The target was a reverse transcriptase RNase H-like domain-containing protein.

Target sequence: MSSPVLIAPDFEKQFKLAVDASDNGIGAVLLQADEHGVDHPVCYYSKKFDKHQKNYSTIEKETLALILGLQHFDVYLGTTSFPITVYTDHNPLTFLSKMKNKNQRLMRWSLFLQSYNVDIKHIKGEDNVVPDSLSRI

Starting nanobody, numbered sequentially: QLQLQESGPGLVKPSETLSLTCTVSGGSISSDPFGWGWIRQPPGKGLEWIGHILYDVGPLYEPSLENRVTISVDTSKNQFSLKLSSVTAADTAVYYCARFIGGRKVDHRGQGTLVTVSS

The two are predicted to dock like this:
């Protein structure tokens, strides 16, 4: 039996979110750790970009993956008292905080993201396999 | 000062499409960092989130309504709209347009408009 069978959400525990973008779409996985600290998927999500979004820059696509993941899983994430750990192979919040107004889309999105209590952790793309695969469907 | 005003017909026949528009003044749908969307309150029940749209991201809908709902934006008129197809009596409610902060939290809403689904 494969260990990556979906688990039921436990609203008394922290949720984690892994996200990634490709040229054509985004992938996201909602996760929770078991009693041994091992993460298990609660739910998967993928979405293709529309024609305008396919032409966004890499940082815009990665930021969009985070926004879409947060919005999709809001039924789980919108009431939690815990910080949301976000795994990404790109840290768009660091990039957003350093930008100086030339990209109003990213500035607007960074202000929207401030309404979430997220803790972003960078991981190597080779370690972000499931969201990367979902982003290419 | 931000103002949200609903407009549209108050009576819709079963199986038809409910269509409402919200006019935004004192704010900008395309430039402000908020979601714009709709909630409703059926008679004797609590508020229900229908969906909202974040500009350049796209819409997010309540899953049970997703196949019947469309929210769209007209930036030239600073308006957003709701279309809910194939309505039944269960869709009778007071409909509010709203500005959303974060997930599904509302910080401003209109006065509301009653829409009755009846033959």
């Amino acid at each position: 039996m494969s260990s990556p069978v979906l688990i039921a959400p436990d609203f008394e525990k922290q949720f984690k979110l892994a996200v990634d973008a490709s040229d054509n779409g985004i992938g996201a996985v909602l996760l929770q750790a078991d009693e041994h600290g091992v993460d298990h998927p609660v739910c998967y999500y993928s979405k293709k970009f529309d024609k305008h979004q396919k032409n966004y820059s890499t940082i815009e696509k990665e930021t969009l993956a985070l926004i879409l993941g947060l919005q999709h899983f809001d039924v789980y994430l919108g009431t939690t008292s815990f910080p949301i750990t976000v795994y990404t192979d790109h840290n768009p919040l660091t990039f957003l905080s350093k930008m100086k107004n030339k990209n109003q889309r990213l500035m607007r999105w960074s202000l929207f993201l401030q309404s979430y209590n997220v803790d972003i952790k960078h991981i190597k793309g080779e370690d972000n396999v499931v969201p990367d695969s979902l982003s290419r469907i | 000062q931000l103002q949200l005003q609903e407009s549209g017909p108050g009576l819709v026949k079963p199986s038809e499409t409910l269509s409402l528009t919200c006019t935004v003044s004192g704010g900008s749908i395309s430039s402000d960092p908020f979601g714009w969307g709709w909630i409703r309150q059926p008679p004797g029940k609590g508020l229900e989130w229908i969906g909202h749209i974040l500009y350049d991201v796209g819409p997010l809908y309540e899953p049970s309504l997703e196949n019947r709902v469309t929210i769209s934006v007209d930036t030239s008129k600073n308006q957003f709209s709701l279309k809910l197809s194939s309505v039944t009596a269960a869709d009778t409610a007071v409909y509010y347009c709203a500005r959303f902060i974060g997930g599904r939290k509302v910080d401003h809403r209109g006065q509301g408009t009653l829409v009755t689904v009846s033959s």

All structures here were computer models, and the effects on binding were predicted from them rather than measured.

The first mutant, G35A/L60Y/G102N, was predicted to be helpful. In CDR2, L60 had rested against target Q71, and the larger tyrosine also reached H72 and hydrogen-bonded to its backbone. In CDR3, G102 had offered only a backbone hydrogen bond to target S115, whereas asparagine supplied a side chain that bonded to the S115 backbone and lay against S115 and Y116. Position 35 in CDR1 made no consistent contact before or after. The added contacts plausibly explained the gain, though no single mutation could take the credit. This mutant became the template.

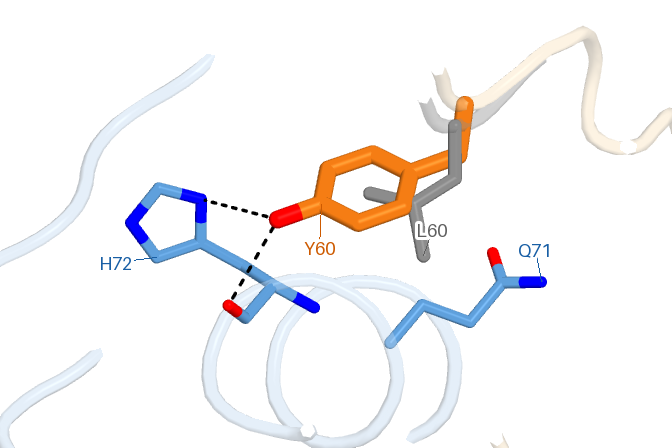
L60Y beside target Q71 and H72, with the old side chain in gray, the new one in orange and target residues in blue. Throughout, dashed lines are the polar contacts of just the one model drawn; only those that persist from model to model count as bonds in the text.

D32I/L54V/G103A was predicted to be very harmful. In the template, D32 of CDR1 grazed target R108, L54 of CDR2 leaned on F112, and G103 of CDR3 made a backbone hydrogen bond to Y116. The mutant could not be placed reliably on the target. Valine may have been too short, or alanine may have restricted the loop, but these effects could not be separated.

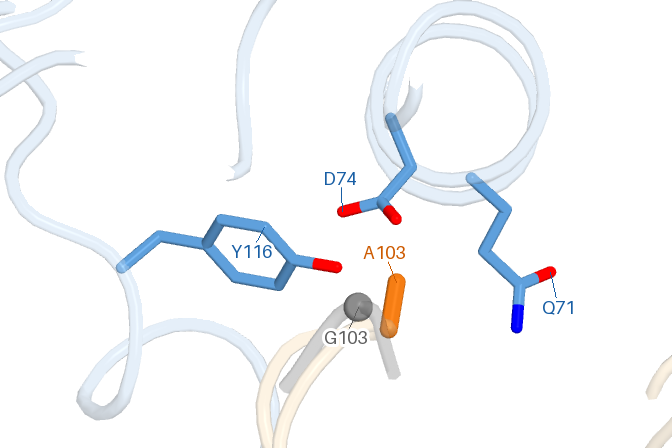
G103A, overlaid on the template's pose, near target Q71, D74 and Y116.

L54N alone also came out as strongly harmful in the prediction, with no convincing bound arrangement. Asparagine is close to leucine in size but polar, which suggested that the ring of target F112 needed a hydrophobic partner here.

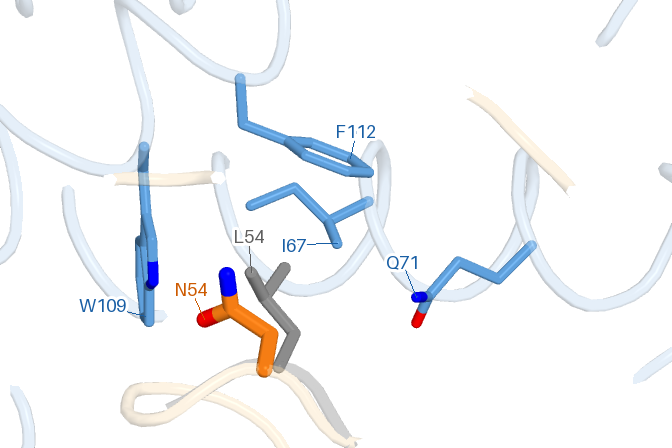
L54N, overlaid on the template's pose, among target I67, Q71, W109 and F112.

For D56Y in CDR2, the predicted effect was very harmful. The aspartate had formed salt bridges with R105 and R108 on a target helix, plus a backbone hydrogen bond to the target's own Y56. No dependable complex emerged with tyrosine, probably because a bulky neutral ring could not replace a negative charge beside two arginines.

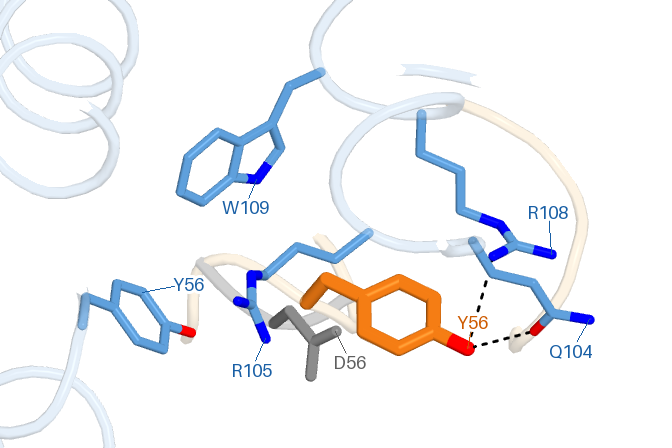
Binder mutation D56Y with target Y56, R105, R108 and W109.

S31T in CDR1 was predicted to be harmless but brought no gain, so the template kept serine. Both residues only brushed target R108, and the extra methyl group apparently had little to do at this edge of the interface.

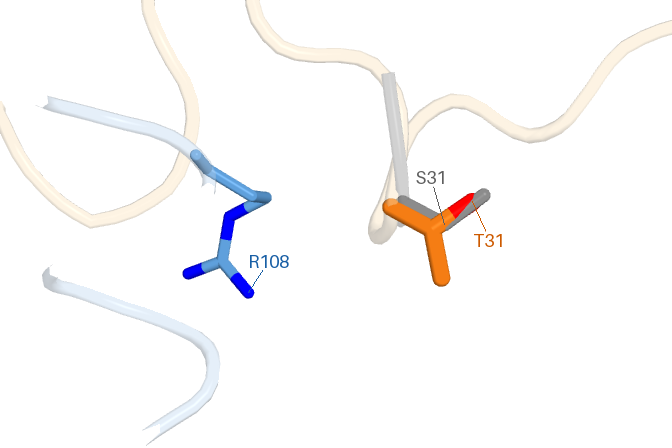
S31T next to target R108.

The combination S30Y/P33F/Y60N was computed to be severely harmful. In the template's CDR1, S30 made a backbone hydrogen bond to target R108 and P33 sat against R108 and L111, while Y60 covered target Q71 and H72. The mutant had no trustworthy placement. Two new aromatic rings could have crowded the helix, and asparagine could have given up the tyrosine's broad contact, but the blame could not be divided.

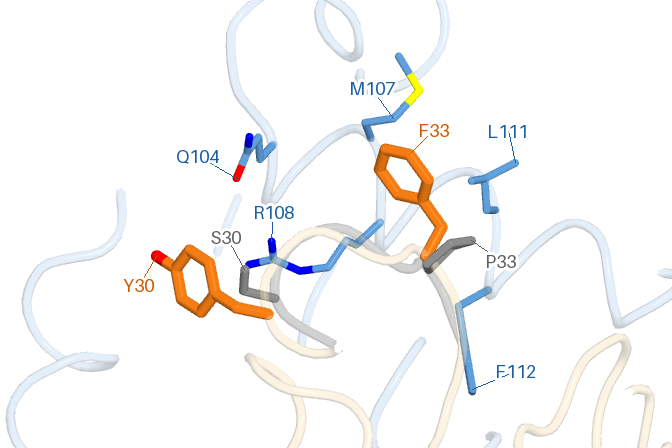
S30Y and P33F near target M107, R108, L111 and F112.

L54H/D56L/N102G was likewise predicted to be very harmful, and its binding geometry was left uncertain. It put a more polar residue by target F112, removed the charge facing R105 and R108, and deleted the side chain that met S115 and Y116. Any of these might have been costly.

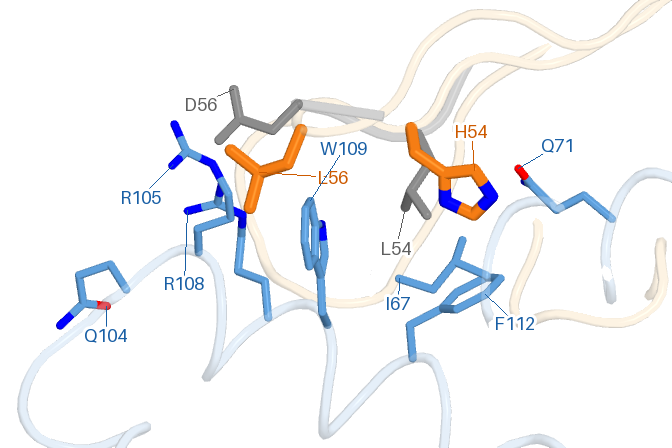
L54H and D56L, overlaid on the template's pose, with target I67, R105, R108 and F112.

D56E was predicted to be helpful. Glutamate preserved the salt bridges to target R105 and R108 and the backbone hydrogen bond to target Y56. It also restored a backbone hydrogen bond to target Q53, which the starting nanobody had made and the first mutant had lost. One extra methylene may have let the acid reach the arginines while the loop settled more comfortably. E56 was carried into the template.

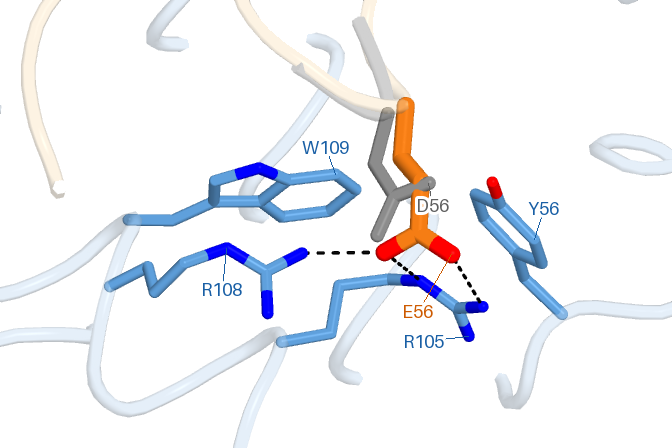
Binder mutation D56E alongside target Y56, R105, R108 and W109.

With P33Q, the prediction was strongly harmful. Proline had fitted against target R108 and L111, and the glutamine mutant gave no credible complex. A long, flexible polar residue was presumably a poor substitute for a compact ring that also constrains the CDR1 backbone.

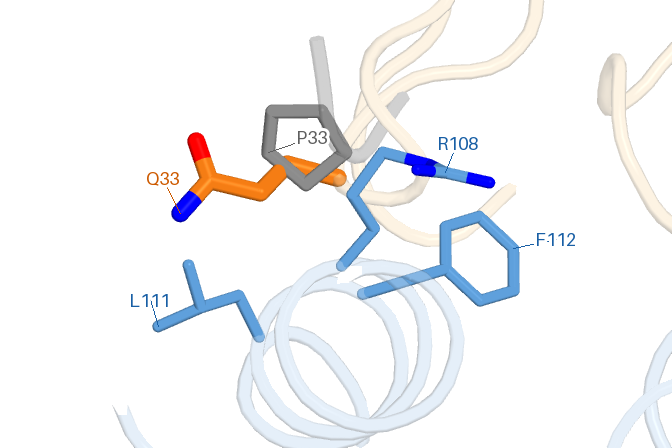
P33Q, overlaid on the template's pose, beside target R108, L111 and F112.

E56I was predicted to be highly harmful, and no reliable placement was found. Isoleucine cannot form the salt bridges that glutamate had made with target R105 and R108, so lost charge pairing was the likely cause.

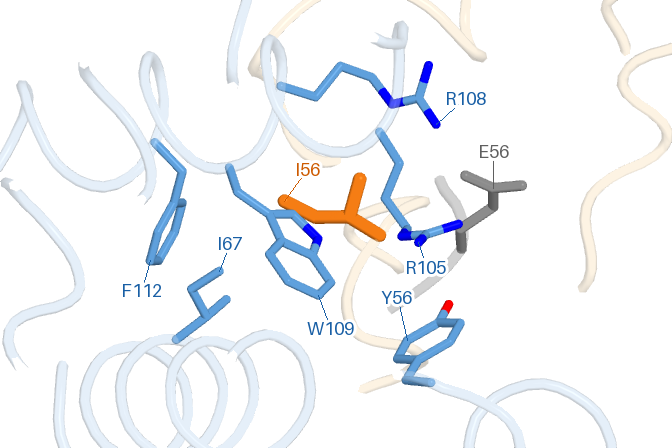
E56I among target Y56, I67, R105, R108, W109 and F112.

E56G, too, was modelled as very harmful and left the complex unresolved. Glycine has no side chain to clash, so crowding alone could not explain the results at this position. Aromatic, branched and minimal residues had all fared badly, pointing to a need for an acid opposite the target's arginines.

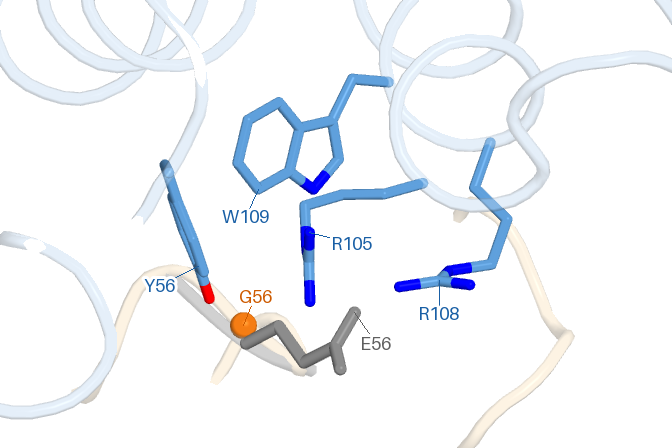
E56G with target Y56, R105, R108 and W109.

The isomer swap L54I was predicted to be harmless, about level with the template. Isoleucine retained leucine's contact with target F112 and added one with Q71, while binder P33 also reached F112. These extra contacts brought no clear advantage, and L54 stayed. Set beside L54N, the result suggested that hydrophobic character mattered more than exact branching.

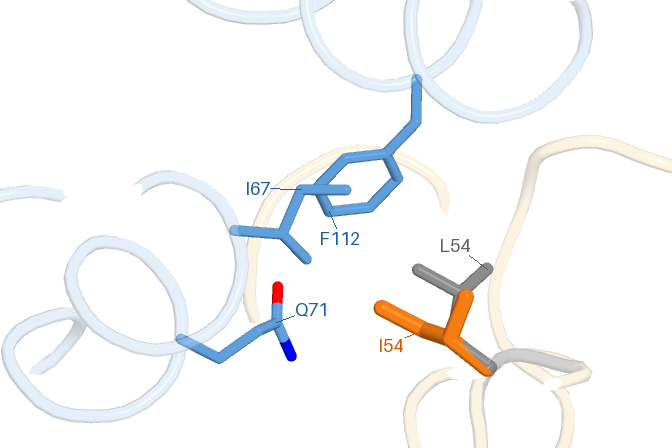
L54I near target I67, Q71 and F112.

A35L came out as helpful in the prediction. Alanine had made no lasting contact, but leucine was long enough to meet target F112. Binder P33 and N102 now touched that ring as well, and N102 gained another hydrogen bond to target S115. In exchange, binder F34 left F112, and hydrogen bonds from binder H52 to target Q71 and from the binder's I101 backbone to S115 disappeared. Better burial of the phenylalanine seemed to outweigh those losses, and L35 joined the template.

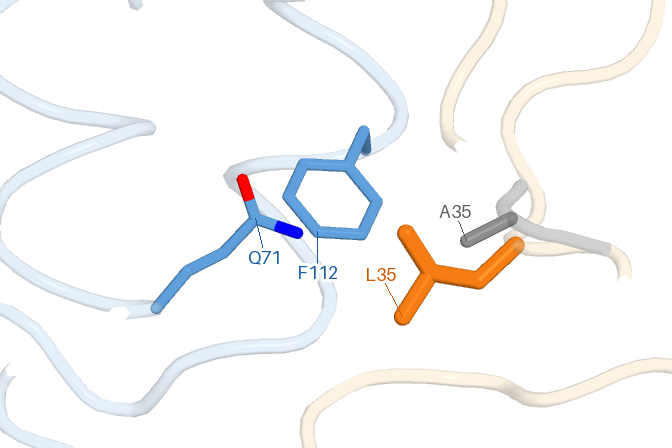
A35L beside target Q71 and F112.

L35M/N102I/G103E was predicted to be severely harmful, with no well-defined complex to inspect. Methionine altered the contact with target F112, isoleucine lacked the amide that had bonded to S115, and glutamate introduced a charge where G103 had skimmed target D74 and Y116. Lost hydrogen bonds and repulsion from D74 were both reasonable suspects, although neither was isolated.

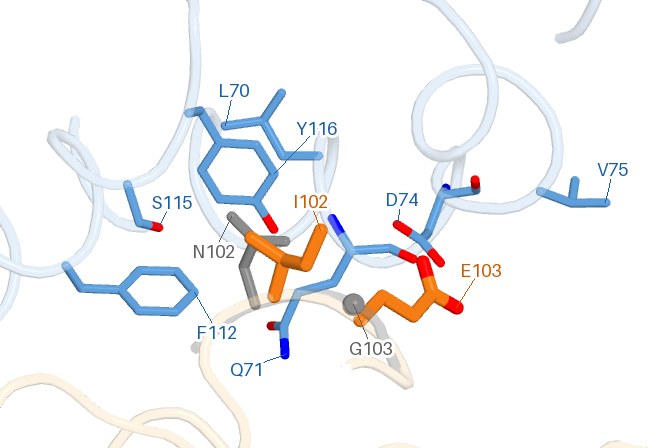
N102I and G103E, overlaid on the template's pose, near target D74, F112, S115 and Y116.

Y60R was computed to be harmless, with no real benefit, and the template retained tyrosine. Y60 had been lying along target Q71 and H72 and hydrogen-bonding to Y45 and H72. Arginine kept the surface contact without those bonds, so covering this patch may have counted for more than the particular hydrogen bonds.

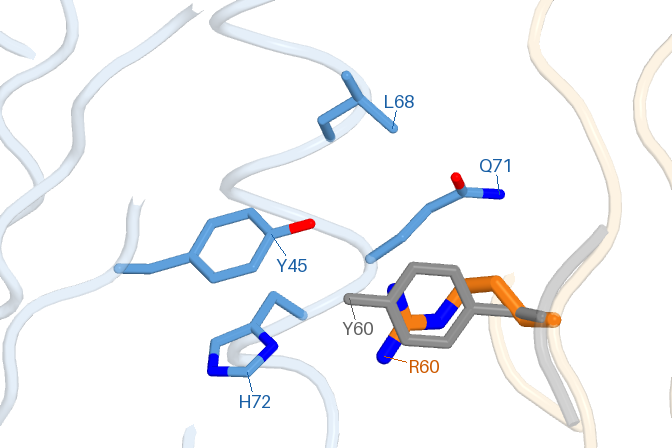
Y60R with target Y45, L68, Q71 and H72.

P33I was predicted to be very harmful. Isoleucine still touched target R108, L111 and F112, just as proline had. Elsewhere, binder Y55 lost its contact with R108 and N102 gained one with S115. These small shifts did not explain so large a penalty, though proline's shape or backbone constraint might have.

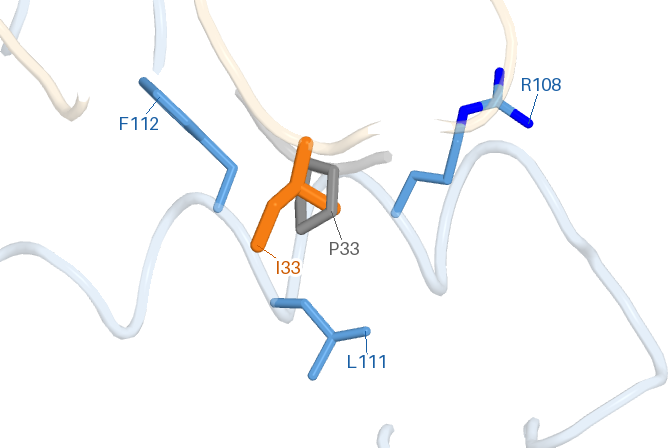
P33I next to target R108, L111 and F112.

For N102S, the predicted effect was harmful. Asparagine had touched target F112 and Y116 and hydrogen-bonded to both the backbone and the side chain of S115. Serine kept only the Y116 contact, apparently being too short to make the same bonds despite its polarity.

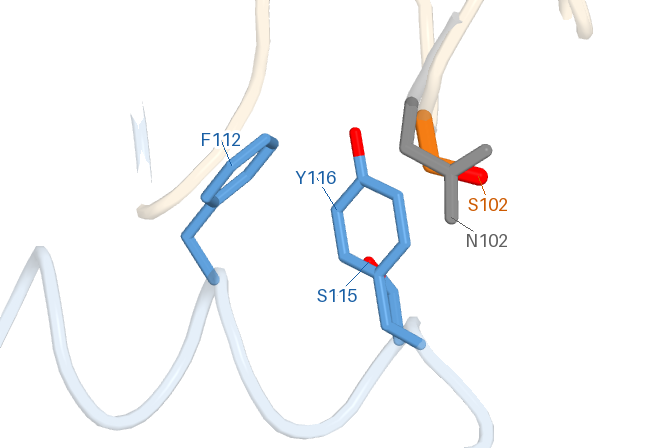
N102S beside target F112, S115 and Y116.

Reverting to the starting residue with N102G was predicted to be strongly harmful. Glycine made only glancing contact with target F112, S115 and Y116, and a salt bridge gained between binder R104 and target D74 did not compensate. The decline from asparagine to serine to glycine supported a direct role for the amide side chain in this template.

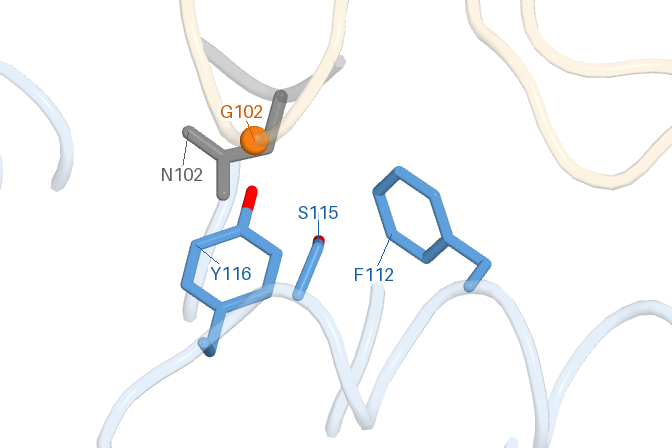
N102G with target F112, S115 and Y116.

The best design overall was the template left by A35L. It differed from the start by G35L/D56E/L60Y/G102N and was predicted to bind far better, with a confidently modelled interface.

Final sequence: QLQLQESGPGLVKPSETLSLTCTVSGGSISSDPFLWGWIRQPPGKGLEWIGHILYEVGPYYEPSLENRVTISVDTSKNQFSLKLSSVTAADTAVYYCARFINGRKVDHRGQGTLVTVSS

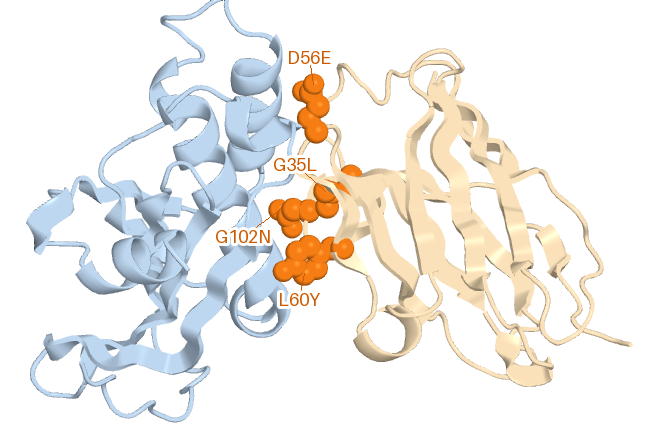
The whole final complex, with the target in pale blue, the binder in pale orange and the side chains that differ from the start as orange spheres.

Taken together, the predictions favored a hydrophobic cluster around target F112, flanked by specific polar contacts. On the binder, that meant proline at 33, leucine at 35 and leucine or isoleucine at 54. V57, which was never varied, covered the neighboring target patch of L64, I67, L68 and W109. Binder position 56 needed an acid for target R105 and R108, preferably glutamate, and 102 did best with asparagine bonding to target S115. A large side chain at 60, tyrosine or arginine, suited target Q71 and H72. The changes the predictions argued against were neutralizing 56, making 54 polar, replacing P33 and shortening N102.